Client: The target is an HTH merR-type domain-containing protein from Chloroflexota.

Target sequence: MKIQDVAARTKLSIHTLRYYEGLGLIVPVARAGNGHRIYSEYDVERIVFVSRLRAMGMPITTIQRYMQLAQQGDATVTERLQILERHEVVVMQHLQEFQNHLALIRRKIAHYRELFHANLMAEDDVEEPTAPIGTVET

Starting nanobody, numbered sequentially: QVQLVESGGGLVQAGGSLRLSCAASGITVSDNPMAWYRQDPGKQRALVARIERDGSTEYDDSVKGRFTISRDNAKNTVHLQMNSLKPEDTAVYYCNAGRIRTLTQYWGQGTQVTVSS

Consultant: All structures and binding changes here are computed predictions, and none is confirmed by measurement.

Client: The first variant makes two binder mutations, E58Y in CDR2 and G98M in CDR3. E58 rests against target I38, and G98 only grazes target Y42. Is the pair predicted to improve binding, or is it a liability?

Consultant: It improves predicted binding greatly and becomes the running best. Y58 stays on I38, M98 packs against Y42, and binder R50 gains a hydrogen bond to the I38 backbone, though contacts with target Q71 go. More nonpolar surface against I38 and Y42 probably helps, but I can't divide the credit.

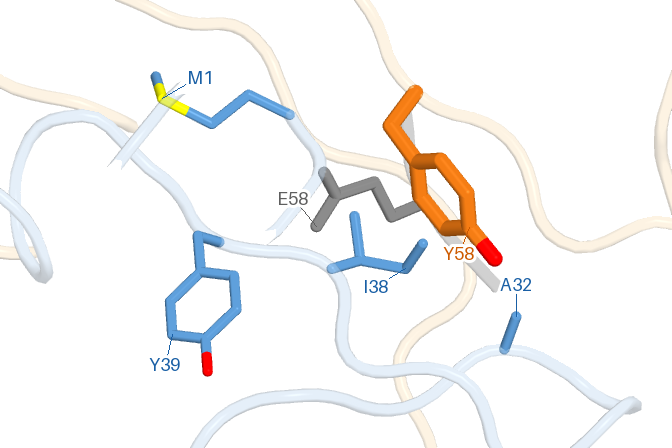
E58Y near target A32, I38 and Y39, with the old side chain gray, the new one orange and target residues blue. Each close-up shows one of several predicted models, with close polar atoms joined by dashes; the discussion ignores those that don't recur across predictions.

Client: Any predicted binding penalty from Y58E with Q105E? Y58 lies on target I38, while Q105 in CDR3 touches target Y42 and makes a backbone hydrogen bond with A70.

Consultant: Yes, a penalty, so neither is kept. E105 forms a salt bridge with target R46, and E58 still reaches I38, but R50 loses its new hydrogen bond. The salt bridge may not repay the cost of putting charges beside I38 and Y42.

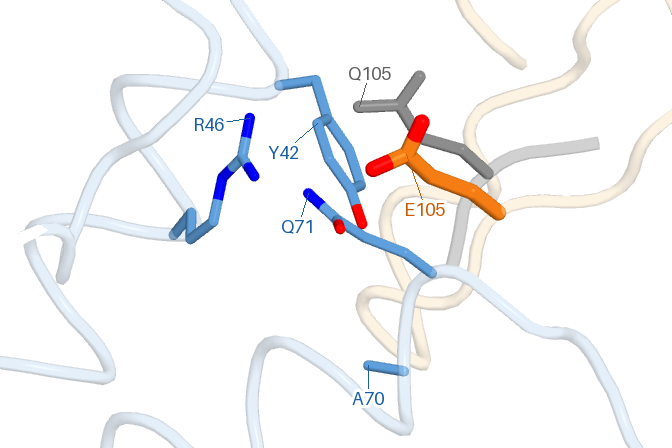
Q105E near target Y42, R46, A70 and Q71.

Client: In CDR3, L103 lies against target helix residues Y42, E45, R46 and F49. T104 touches target G73 and hydrogen-bonds to R80. Does L103Y with T104V give better predicted affinity than the running best?

Consultant: Yes, better predicted affinity, and both carry forward. Y103 keeps the leucine's contacts and also reaches target M67. V104 gives up the R80 bond and sits against A70 and G73. The ring plausibly fills the space between the helices more fully, although valine may contribute too.

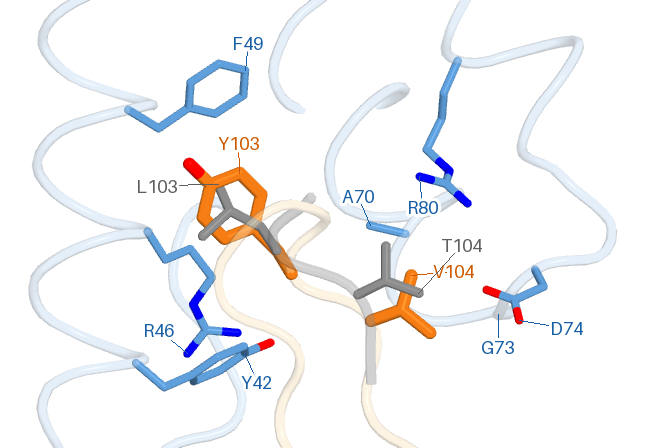
L103Y and T104V near target Y42, R46, F49, A70, G73 and R80.

Client: P33 in CDR1 touches target E41, and T102 in CDR3 just brushes target A70 and R80. Between the P33R, T102D variant and the running best, which is predicted to bind more tightly?

Consultant: The running best, by far. The variant has no reliable pose, so there are no new contacts to read. The charges look complementary to E41 and R80, but arginine may crowd the interface, or losing proline may loosen CDR1.

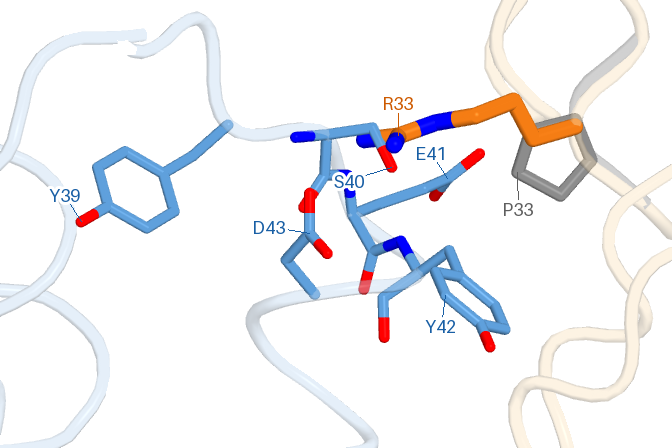
P33R laid onto the earlier design's pose, near target S40, E41, Y42 and D43.

Client: I100 in CDR3 contacts target E41, Y42 and E45, and Y103 spans from target Y42 to M67. Do I100V and Y103I improve predicted binding, or are they a liability?

Consultant: They're a predicted liability and are dropped. V100 keeps only E45, and I103 no longer reaches M67. Both remain hydrophobic, so the likely trouble is their shorter reach.

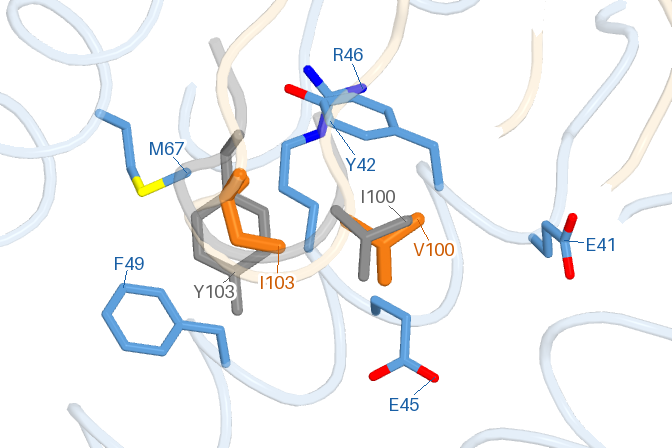
Y103I and I100V near target E41, Y42, E45, F49 and M67.

Client: Any predicted penalty from R50L with Y58I in CDR2? R50 hydrogen-bonds to the backbone of target I38 and Y39 and touches S40, while Y58 covers I38.

Consultant: Yes, a penalty, and the running best stands. L50 touches target V29 and S40, and I58 stays on I38. Leucine's side chain can't donate hydrogen bonds, which may leave that loop's backbone without a partner. Losing the ring at 58 could also matter.

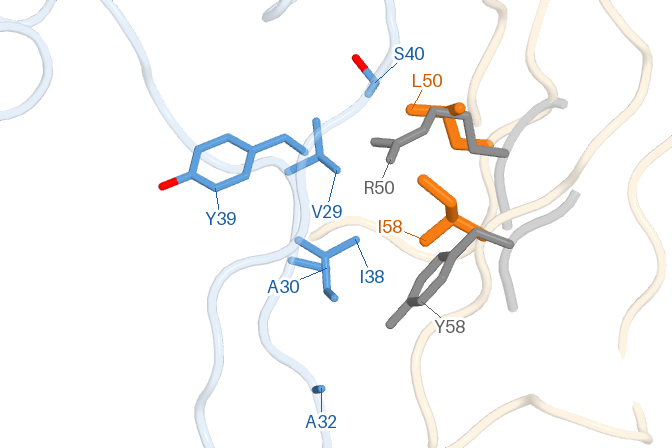
R50L and Y58I near target V29, I38, Y39 and S40.

Client: Y103 still sits between target Y42 and M67, and Q105 leans on Y42. Does Y103F with Q105V give better predicted affinity?

Consultant: Yes, better predicted affinity, making this the running best. F103 keeps all the tyrosine's contacts, and V105 stays on Y42. The contacts don't explain the gain, but shedding a hydroxyl and an amide may make these side chains cheaper to bury.

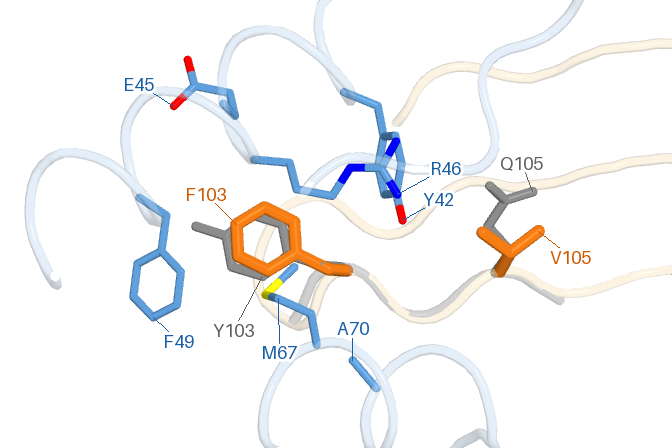
Y103F and Q105V near target Y42, R46, F49 and M67.

Client: R53 in CDR2 forms salt bridges with target E41 and E45, and Y106 in CDR3 hydrogen-bonds to target D74. Which is expected to bind more tightly, the R53I, Y106M variant or the running best?

Consultant: The running best, by a wide margin. The variant yields no trustworthy pose. Both mutations remove polar partners of acidic target residues, so hydrophobic side chains probably suit at least one of these sites poorly.

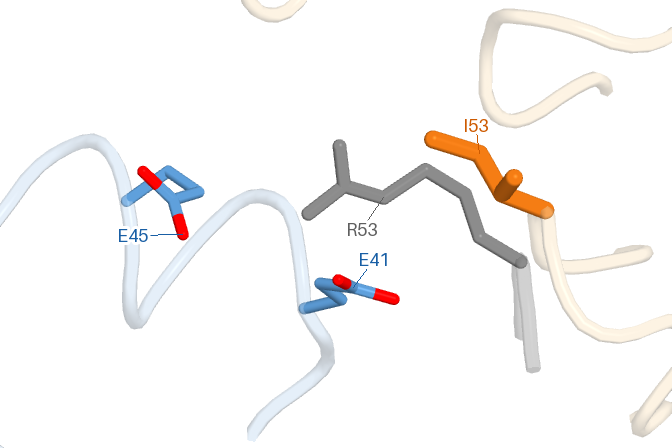
R53I near target E41 and E45.

Client: T102 barely meets target A70 and R80, while F103 packs against target Y42, E45, R46, F49 and M67. Does T102P with F103Y improve predicted binding, or is it a liability?

Consultant: It's a large predicted liability, so it's discarded. P102 makes little contact, and Y103 leaves F49 and M67 for target I26 and V27, hydrogen-bonding to D43. Tyrosine occupied the original site earlier, so I suspect proline redirects the loop.

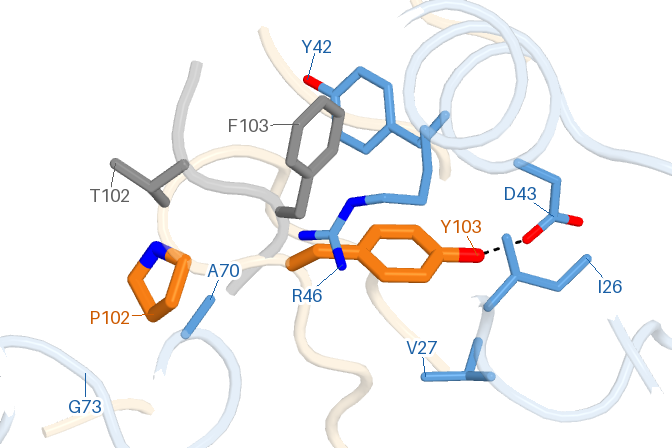
F103Y and T102P near target I26, V27, Y42, D43 and R46.

Client: Any predicted penalty from F103Y with E52V instead? F103 is in its usual site, and E52 in CDR2 hydrogen-bonds to target S40 and the E41 backbone, despite lying near E41's negative charge.

Consultant: Yes, a heavy penalty, and neither is kept. No dependable pose emerges. Valine removes the repulsion but can't make those hydrogen bonds, which may matter more. The tyrosine could share the blame.

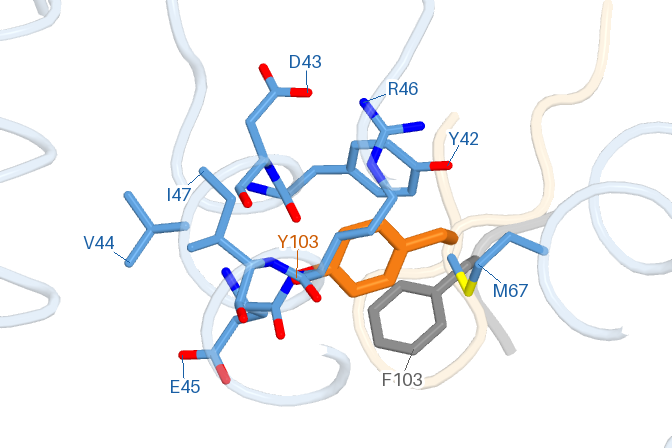
F103Y laid onto the earlier design's pose, near target Y42, E45, R46 and M67.

Client: R53 pairs with target E41 and E45, and F103 lies by target R46 and F49. Does R53K with F103E give better predicted affinity than the running best?

Consultant: No, much poorer predicted affinity, so both are dropped. The model finds no convincing pose. Glutamate might seem a match for R46, but it would put a charge beside F49 and M67. Lysine keeps the charge at 53, though it may not bridge two glutamates as arginine does.

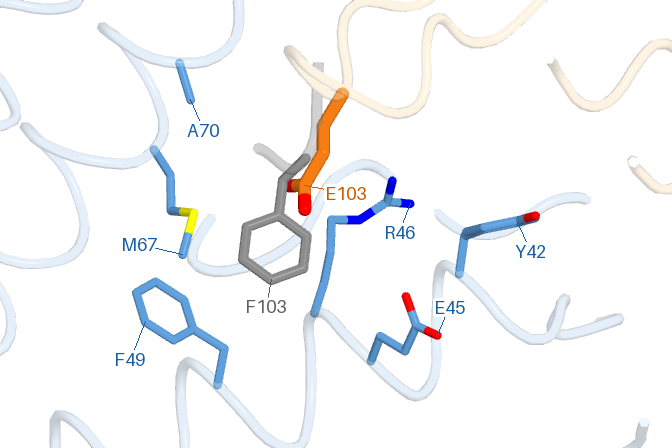
F103E near target Y42, E45, R46, F49 and M67.

Client: Y58 rests on target I38, and F103 reaches target F49 and M67. Compare the Y58W, F103S variant with the running best: which is predicted to bind more tightly?

Consultant: The running best, by a long way. The pose shifts, W58 adds target A32, and S103 hydrogen-bonds to target Y42 and R46 but loses the ring's packing. Binder R50 and E52 also lose backbone hydrogen bonds to the target. Small polar contacts seem a poor substitute for the ring, though W58 may contribute to the shift.

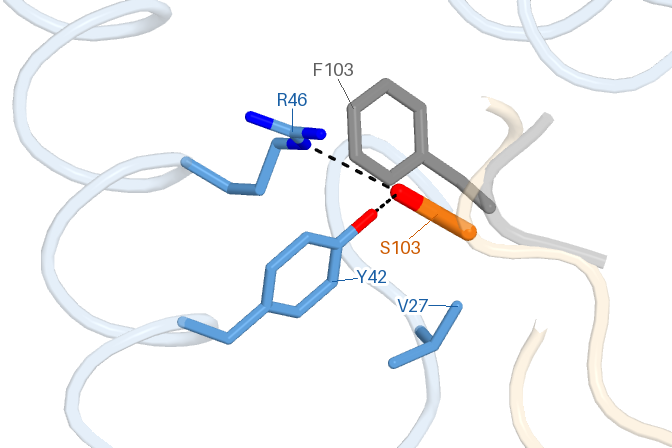
F103S near target V27, Y42 and R46, with the old binder laid onto the new pose.

Client: F103 and V105 both contact target Y42. Do F103W and V105W improve predicted binding, or are they a liability?

Consultant: They're a large predicted liability and aren't kept. W103 touches the same residues as phenylalanine, but W105 leaves Y42 for target P28, V29 and A30. The pose moves, and binder R50 and E52 lose their packing against S40. Two tryptophans may be too bulky for the original arrangement.

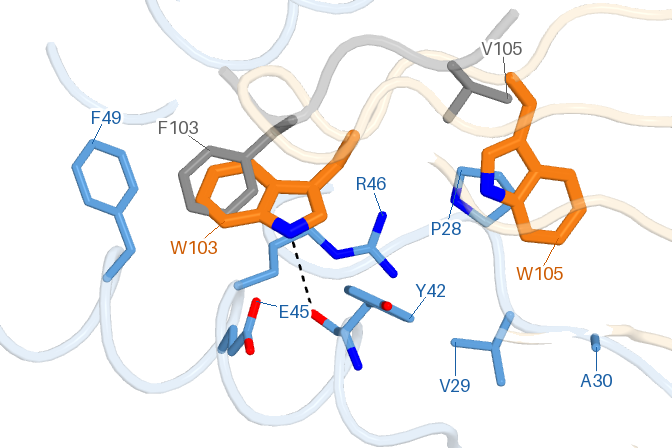
F103W and V105W near target P28, V29, A30, Y42 and F49.

Client: Any predicted penalty from E52D with M98Q? E52 hydrogen-bonds to target S40 and the E41 backbone, and M98 lies against target Y42.

Consultant: Yes, a penalty, so the running best stays. D52 loses both hydrogen bonds yet remains near E41's charge, apparently too short to bond but close enough to repel. Q98 still touches Y42, though a polar amide may suit that ring less well.

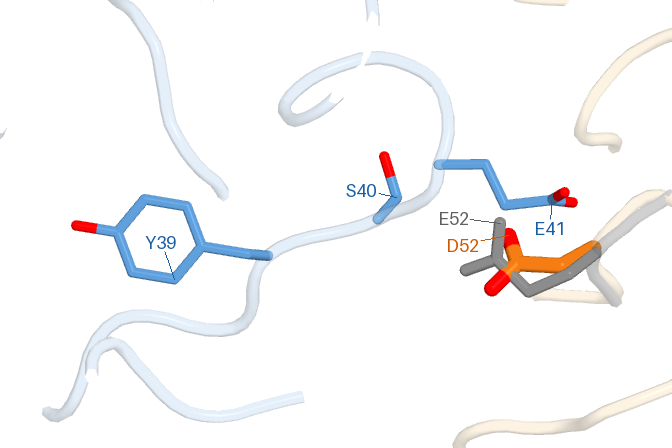
E52D near target Y39, S40 and E41.

Client: I100 packs against target E41, Y42 and E45, and V104 touches target G73. Does I100H with V104Q give better predicted affinity than the running best?

Consultant: No, far poorer predicted affinity. H100 hydrogen-bonds to target Y42 and E45, and Q104 to target D74, but binder R50 and E52 lose their bonds to the target backbone. The new polar contacts may come at the expense of CDR2's fit.

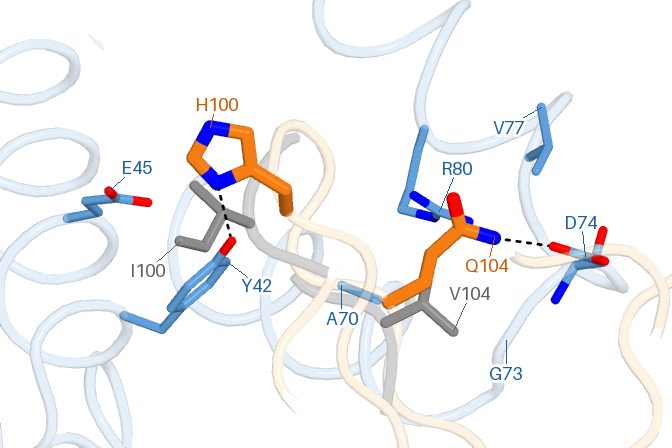
V104Q and I100H near target Y42, E45, G73 and D74.

Client: Which design comes out best overall?

Consultant: The one carrying E58Y, G98M, L103F, T104V and Q105V. Its modelled interface is confident, and it is predicted to bind far better than the start.

Final sequence: QVQLVESGGGLVQAGGSLRLSCAASGITVSDNPMAWYRQDPGKQRALVARIERDGSTYYDDSVKGRFTISRDNAKNTVHLQMNSLKPEDTAVYYCNAMRIRTFVVYWGQGTQVTVSS

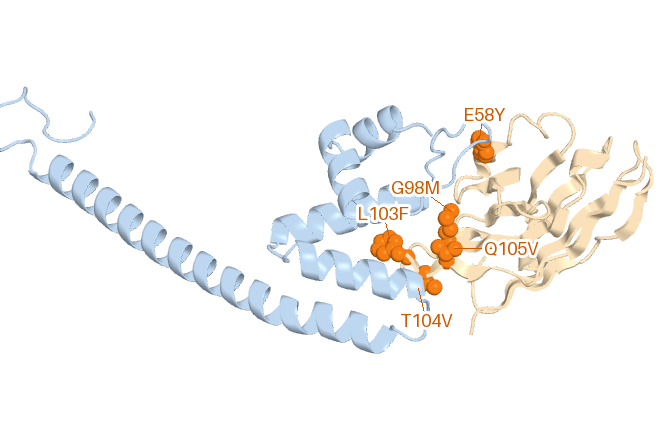
The final complex, with the target pale blue, the binder pale orange and side chains that differ from the start as orange spheres.

Client: What does this target want from a binder?

Consultant: The predictions favor nonpolar CDR3 packing around target Y42, supported by polar contacts on either side. Binder position 103 does best with phenylalanine, reaching F49 and M67, with M98, I100 and V105 against Y42 and V104 against G73. In CDR2, they favor tyrosine at 58 on target I38, arginine at 50 for the I38 backbone, glutamate at 52 for S40 and the E41 backbone, and arginine at 53 for E41 and E45. Binder Y106 supplies a hydrogen bond to target D74.

They disfavor small or charged residues at 103, paired tryptophans at 103 and 105, proline or aspartate at 102, arginine at 33, and new polar contacts that cost CDR2 its backbone hydrogen bonds. Since every variant changes two residues, each single-position preference remains an inference.